Side-chain substitutions in a nanobody designed against beta-phosphoglucomutase

The target is a bacterial beta-phosphoglucomutase: MSNSIFRTDIQKLFPELPIEGAIFDLDGVLTDTSELHYLAWKKLADEEMIDFSRKDNEALRGIPRRESLLLILKNKEVSEIQIQEMMARKNKNYVESISTLTSKDLLPGAQKLLESFKNGGIKIALGSASKNARSVINNLGIAHFFDAVADGESVVHQKPAPDLFLYAAKRIGVQPSKCVVFEDAAAGIDAAQAAGMWAIGIGPQTRFSTAHIICKNLRGLTLKKISFLLTRVSGT

The starting nanobody, numbered sequentially rather than by an antibody scheme, is: QLQLVESGGGLVQAGGSMRLSCAASGTFSIYVMGWHRQAPGKQRELVAKILDGITAYDDSVKGRFTISRDNTKNTVYLQMNSLKVEDTAVYYCAAQLSLDSPRLYWGQGTQVTVSS

All structures and binding effects described here are computed predictions, not measurements.

The first variant carries D52L in CDR2, where the binder's Asp52 forms a salt bridge with the target's Lys225. Checked in silico, the mutation looks like a downgrade, and the starting design remains the running best. The variant cannot be placed reliably on the target, but a likely reason is that leucine has no charge to offer the lysine.

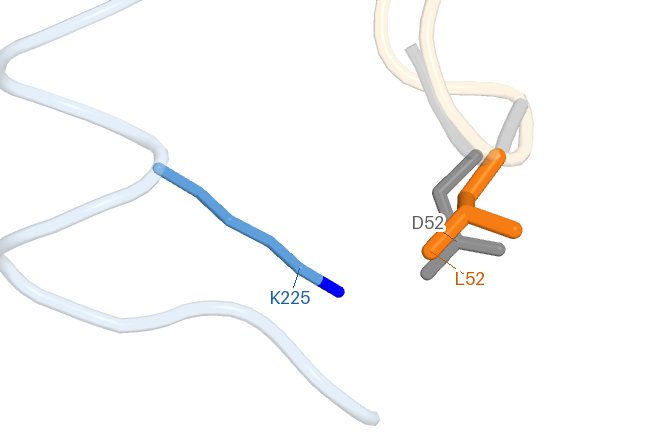
D52L is laid onto the earlier design's pose beside target Lys225, with the old side chain gray, the new one orange and the target residue blue. Only one of the repeated predictions is pictured each time, with dashes for its possible hydrogen bonds; some don't hold up in repeat predictions, and the text doesn't count them.

The next variant combines T55I in CDR2 with L99Y in CDR3. Thr55 hydrogen-bonds to the target's Gln205 and Ile214 backbone, while Leu99 rests against target Lys224 and Phe228. With these mutations, predicted binding holds about steady, and neither is kept. Ile55 retains only the main-chain pairing with Ile214, which needs no hydroxyl, and Tyr99 touches Lys224 but not Phe228. The contacts do not explain why these losses cost so little.

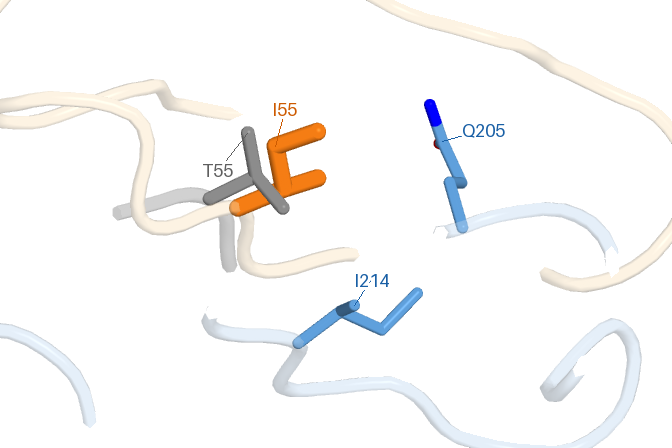
T55I is shown with target Gln205 and Ile214.

Y57H alters a CDR2 tyrosine that lies against target Gln205, hydrogen-bonds to it, and pairs backbones with target His212. The binder ends up binding worse in the prediction, so Tyr57 stays. No dependable pose emerges, though the shorter histidine may be unable to reach Gln205 in the same way.

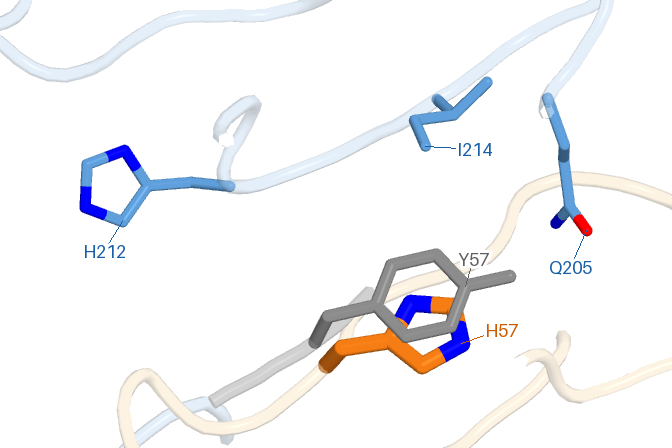
Y57H is shown with target Gln205, His212 and Ile214.

D52E lengthens by one methylene group the binder side chain that pairs with target Lys225. Under this mutation, computed binding is far better, and the variant becomes the running best. Glu52 keeps the salt bridge. Elsewhere, the binder's His36 gains a hydrogen bond to the backbone of target Val233, and its Lys62 gains one to target Gln193. The extra reach may let the charges pair while the rest of the nanobody settles more comfortably.

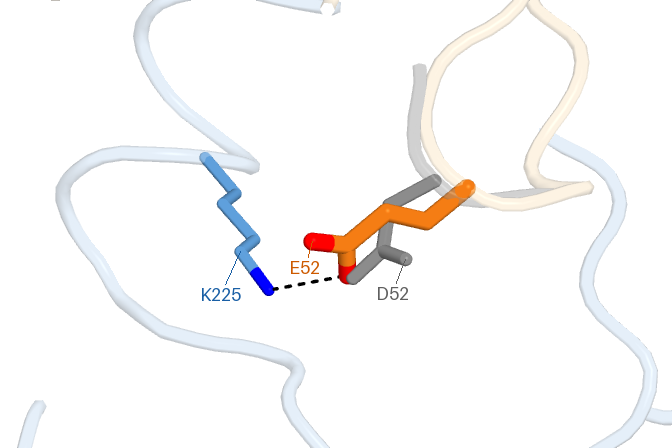
D52E is shown with target Lys225.

L51W and G53N change the residues on either side of Glu52. Leu51 sits against Lys225 and Leu229 on a target helix, and Gly53 only grazes target Ile214. In silico, the pair looks like a large downgrade and is dropped. There is no trustworthy pose to inspect. Tryptophan may crowd the helix, or asparagine may alter the CDR2 turn, and this variant cannot separate the two effects.

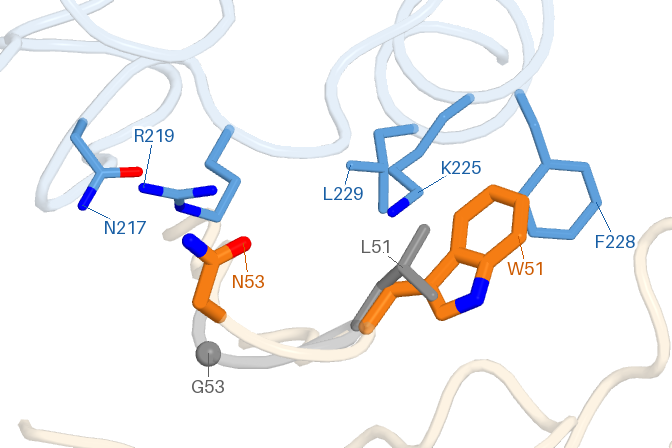
L51W and G53N are shown with target Asn217, Arg219, Lys225, Phe228 and Leu229.

V32S puts a small polar residue in CDR1, where Val32 touches the ring of target Phe228. With V32S, modelled binding is essentially unchanged, and the running best keeps valine. Ser32 still meets Phe228, although the binder loses the His36 bond to target Val233 and a contact between its Trp106 and target Gly235. The ring apparently does not require a branched hydrophobic partner here.

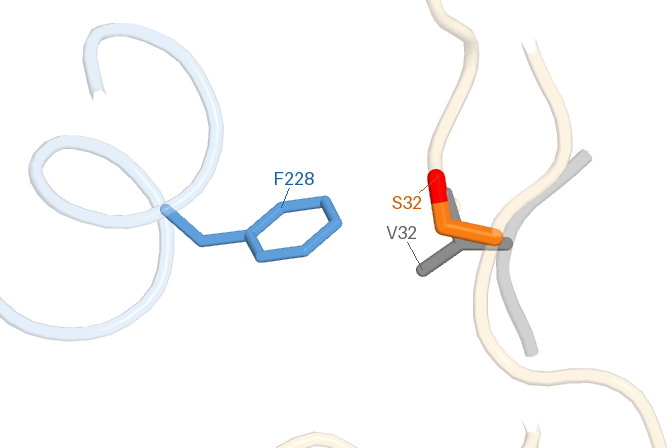
V32S is shown with target Phe228.

I54T changes a CDR2 residue that nestles against Cys215 on a target strand and Leu229 on the neighboring helix. The binder is predicted to end up binding far worse, and Ile54 is retained. The variant's placement is uncertain, but threonine is smaller and more polar, so it probably covers this hydrophobic patch poorly.

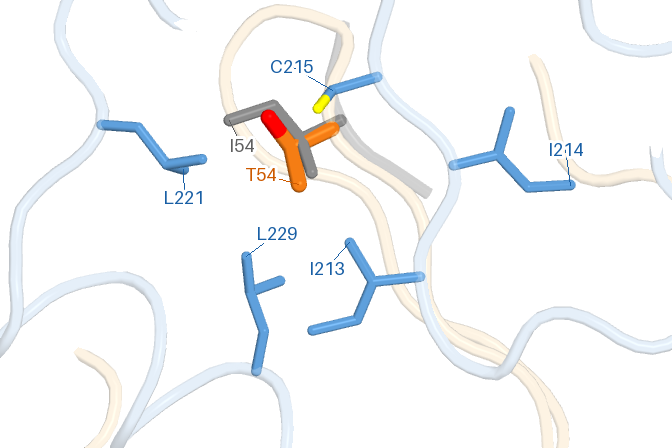
I54T is laid onto the earlier design's pose among target Ile213, Ile214, Cys215, Leu221 and Leu229.

Another variant joins I54L to T55R. Ile54 contacts target Cys215 and Leu229, while Thr55 bonds to target Gln205 and the Ile214 main chain. Under these mutations, expected binding is far worse, and both are discarded. No reliable complex is obtained. Each mutation removes a beta-branched residue, a type that favors extended backbones, so the pairing with the target strand may suffer.

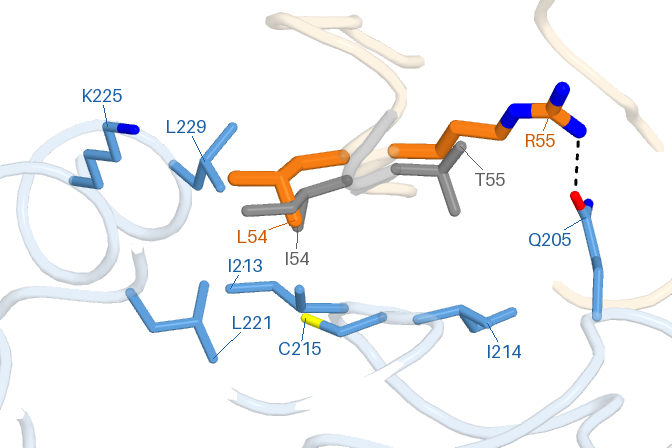
I54L and T55R are shown with target Gln205, Ile213, Ile214, Cys215, Leu221, Lys225 and Leu229.

V32A and D100E come next. Val32 touches target Phe228, and Asp100 in CDR3 forms a salt bridge with target Lys224. Checked computationally, the combination looks like a large upgrade, and it becomes the running best. Ala32 still contacts Phe228, whereas Glu100 gives up the salt bridge and merely brushes target Leu13. The binder's Tyr31 now also meets Phe228, and its Leu99 reaches Leu13. The loops may have shifted toward better hydrophobic packing, but neither mutation can be credited alone.

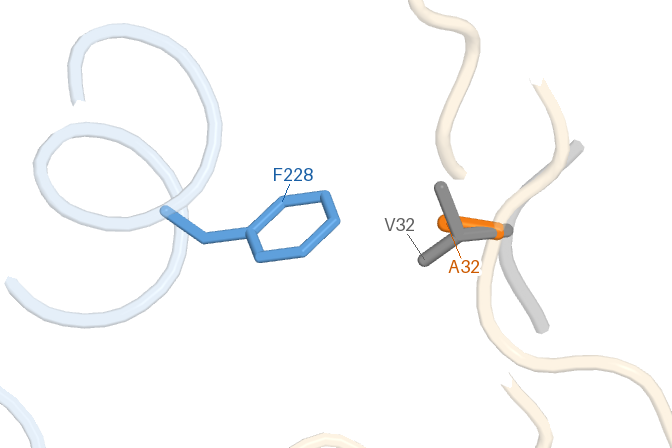
V32A is shown with target Phe228.

I54L is then tested by itself, moving the branch point of the side chain that contacts target Cys215 and Leu229. With I54L, predicted binding weakens sharply, so isoleucine stays. Leu54 keeps those partners and adds target Leu221 and Lys225, but the binder's Leu51 leaves Leu229 and its Thr55 loses the bond to target Gln205. Leucine seems to fit at its neighbors' expense. Taken with I54T, this suggests that the position depends on shape as well as hydrophobicity.

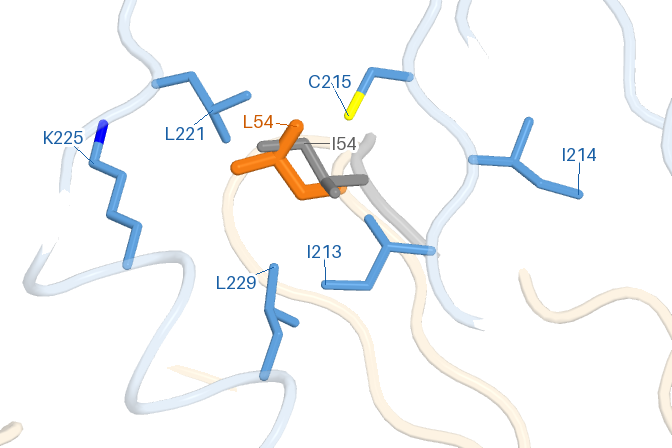
I54L is shown with target Ile213, Ile214, Cys215, Leu221, Lys225 and Leu229.

G53D adds a carboxylate to the CDR2 turn, where Gly53 makes only glancing contact with target Ile214. The binder ends up with better computed binding, and Asp53 joins the running best. The new residue lightly touches target Ile214 and Lys216. Attraction to the lysine or a steadier turn could contribute, but no salt bridge appears and the contacts leave the cause open.

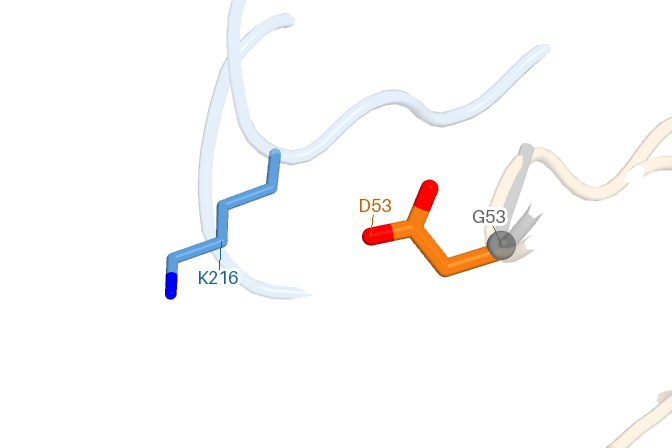
G53D is shown with target Lys216.

K49F and Y57S both fall in CDR2. Lys49 hydrogen-bonds to the backbone of target Phe228 and Thr231 while lying along Phe228 and Leu229, and Tyr57 bonds to target Gln205 and the His212 backbone. Under this pair, modelled binding is far worse, and the running best stands. Phe49 contacts target Phe228, Leu229, Arg232 and Val233, but its ring cannot replace the lysine's hydrogen bonds. Ser57 scarcely reaches target His212 and Val233. Some contacts form elsewhere, yet the binder's Thr55, Ala56 and Asp58 lose their respective interactions with target Gln205, Leu229 and Arg232. Added packing apparently fails to offset a disturbed CDR2, whichever mutation causes it.

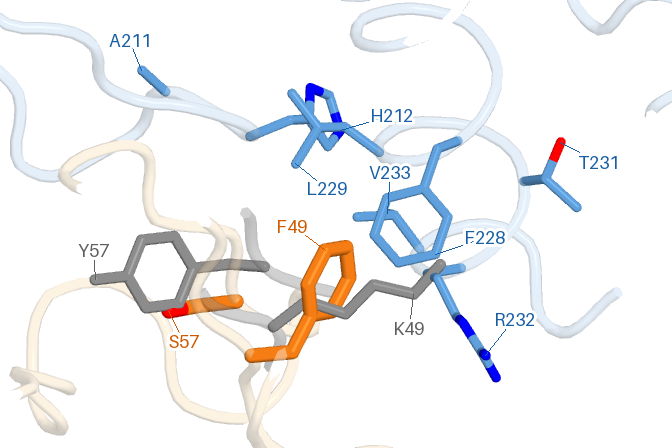
K49F and Y57S are shown with target Ala211, His212, Phe228, Leu229, Thr231, Arg232 and Val233.

K49H with D58R replaces the same backbone-binding lysine, along with the CDR2 aspartate that forms a salt bridge to target Arg232. In silico, this looks like a severe downgrade, and it is not carried forward. His49 rests on target Phe228 and Arg232 without the backbone bonds, and Arg58 only skims target Val233, Ser234 and Gly235. Histidine is probably too short to stand in for lysine, and Arg58 may be repelled by Arg232, though their shares of the loss are unknown.

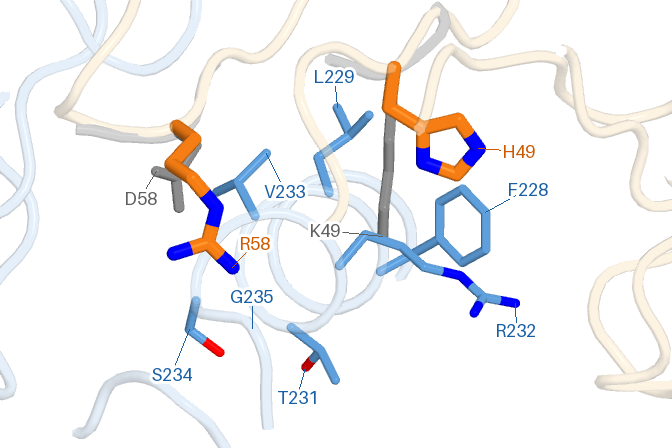
K49H and D58R are shown with target Phe228, Leu229, Thr231, Arg232, Val233, Ser234 and Gly235.

E52S and Y57F alter the binder's salt-bridge partner for target Lys225 and its tyrosine bonded to target Gln205. With both mutations, expected binding weakens, and neither is adopted. Ser52 has no consistent target contact. Phe57 keeps the main-chain bond to target His212 and leans on target Ile214, but no longer bonds to Gln205. Either missing polar interaction could account for the decline, in keeping with D52L and Y57H.

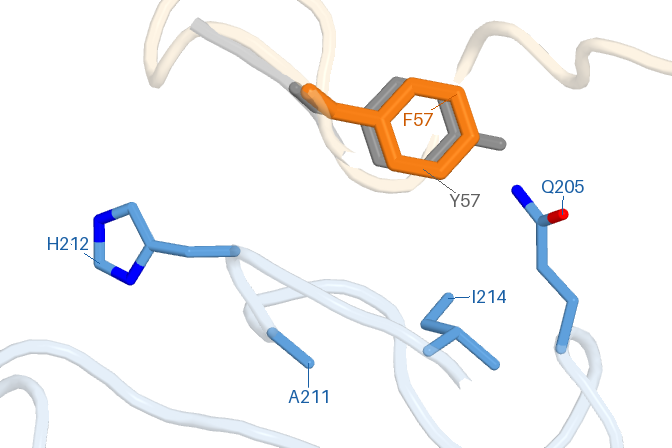
Y57F is shown with target Gln205, Ala211, His212 and Ile214.

L99Y returns on its own, in a running best whose Leu99 contacts target Leu13, Phe14, Lys224 and Phe228. This time the binder is predicted to bind far worse, and leucine is kept. Tyr99 holds only Phe14 and Lys224, and the binder's Leu104 comes away from target Val233. The same mutation made little difference alongside T55I, when Leu99 was less enclosed. The site may now be too snug for tyrosine, or T55I may have masked a cost.

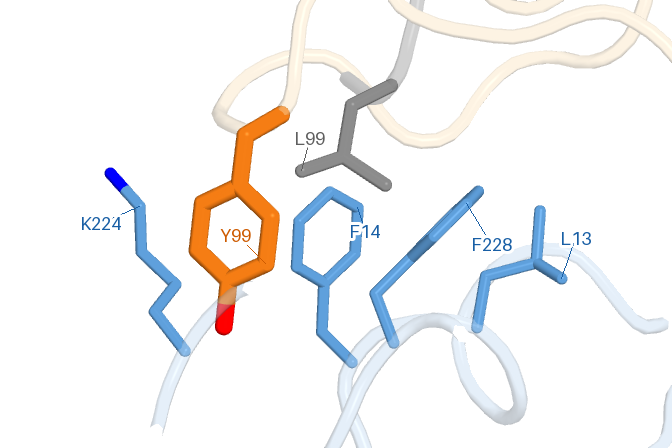
L99Y is shown with target Leu13, Phe14, Lys224 and Phe228.

Q96R and L99F change CDR3 together. Gln96 hardly contacts target Phe228, and Leu99 occupies the site just described. Under these mutations, computed binding is worse, leaving the running best unchanged. Phe99 keeps all of leucine's partners, Arg96 lies against Phe228, and the binder's Glu100 gains a salt bridge to target Lys224. These contacts do not explain the loss, a reminder that more contact need not mean a better fit.

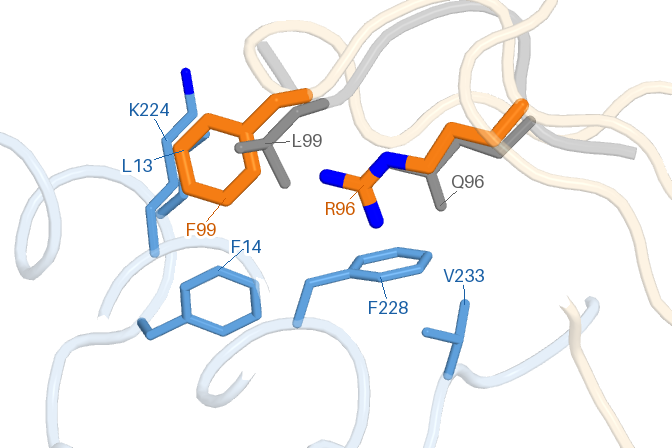
L99F and Q96R are shown with target Leu13, Phe14, Lys224, Phe228 and Val233.

The best design overall carries V32A, D52E, G53D and D100E. Its interface is modelled with confidence, and it is predicted to bind far better than the start. Its sequence is: QLQLVESGGGLVQAGGSMRLSCAASGTFSIYAMGWHRQAPGKQRELVAKILEDITAYDDSVKGRFTISRDNTKNTVYLQMNSLKVEDTAVYYCAAQLSLESPRLYWGQGTQVTVSS

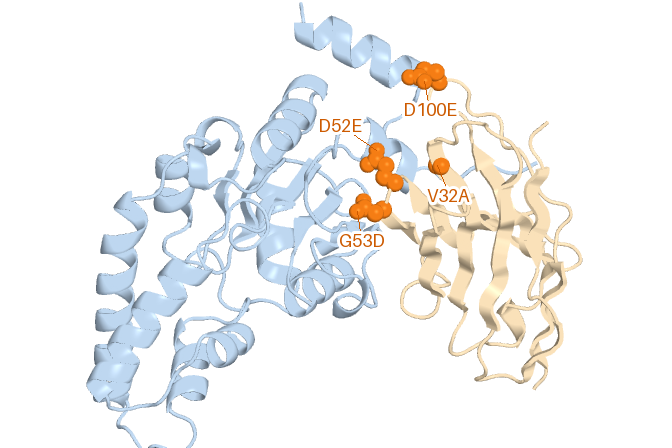
The final complex shows the target in pale blue and the binder in pale orange, with side chains that differ from the start as orange spheres.

The predictions favor a binder whose CDR2 carries most of the interface, pairing its backbone with the target's His212 and Ile214 and covering the helix that bears Lys225, Phe228 and Leu229. On the binder, they favor Lys49 for bonding to the target backbone, Leu51 and especially Ile54 for hydrophobic fit, the longer acid Glu52 opposite Lys225, and aspartate over glycine at 53. Thr55 and Tyr57 supply hydroxyls to target Gln205, although the former seems less essential, and Asp58 complements target Arg232. Around target Phe228, the preferred binder has Leu99 together with Ala32 and Glu100, the last two supported only as a pair.

The predictions argue against removing the charge at binder position 52, reshaping Ile54, or replacing Tyr57 with histidine, and against an aromatic ring at 99 once leucine is well enclosed. Rings at 49 or 51 and arginine at 55, 58 or 96 also look best avoided, although each is tested only alongside another mutation.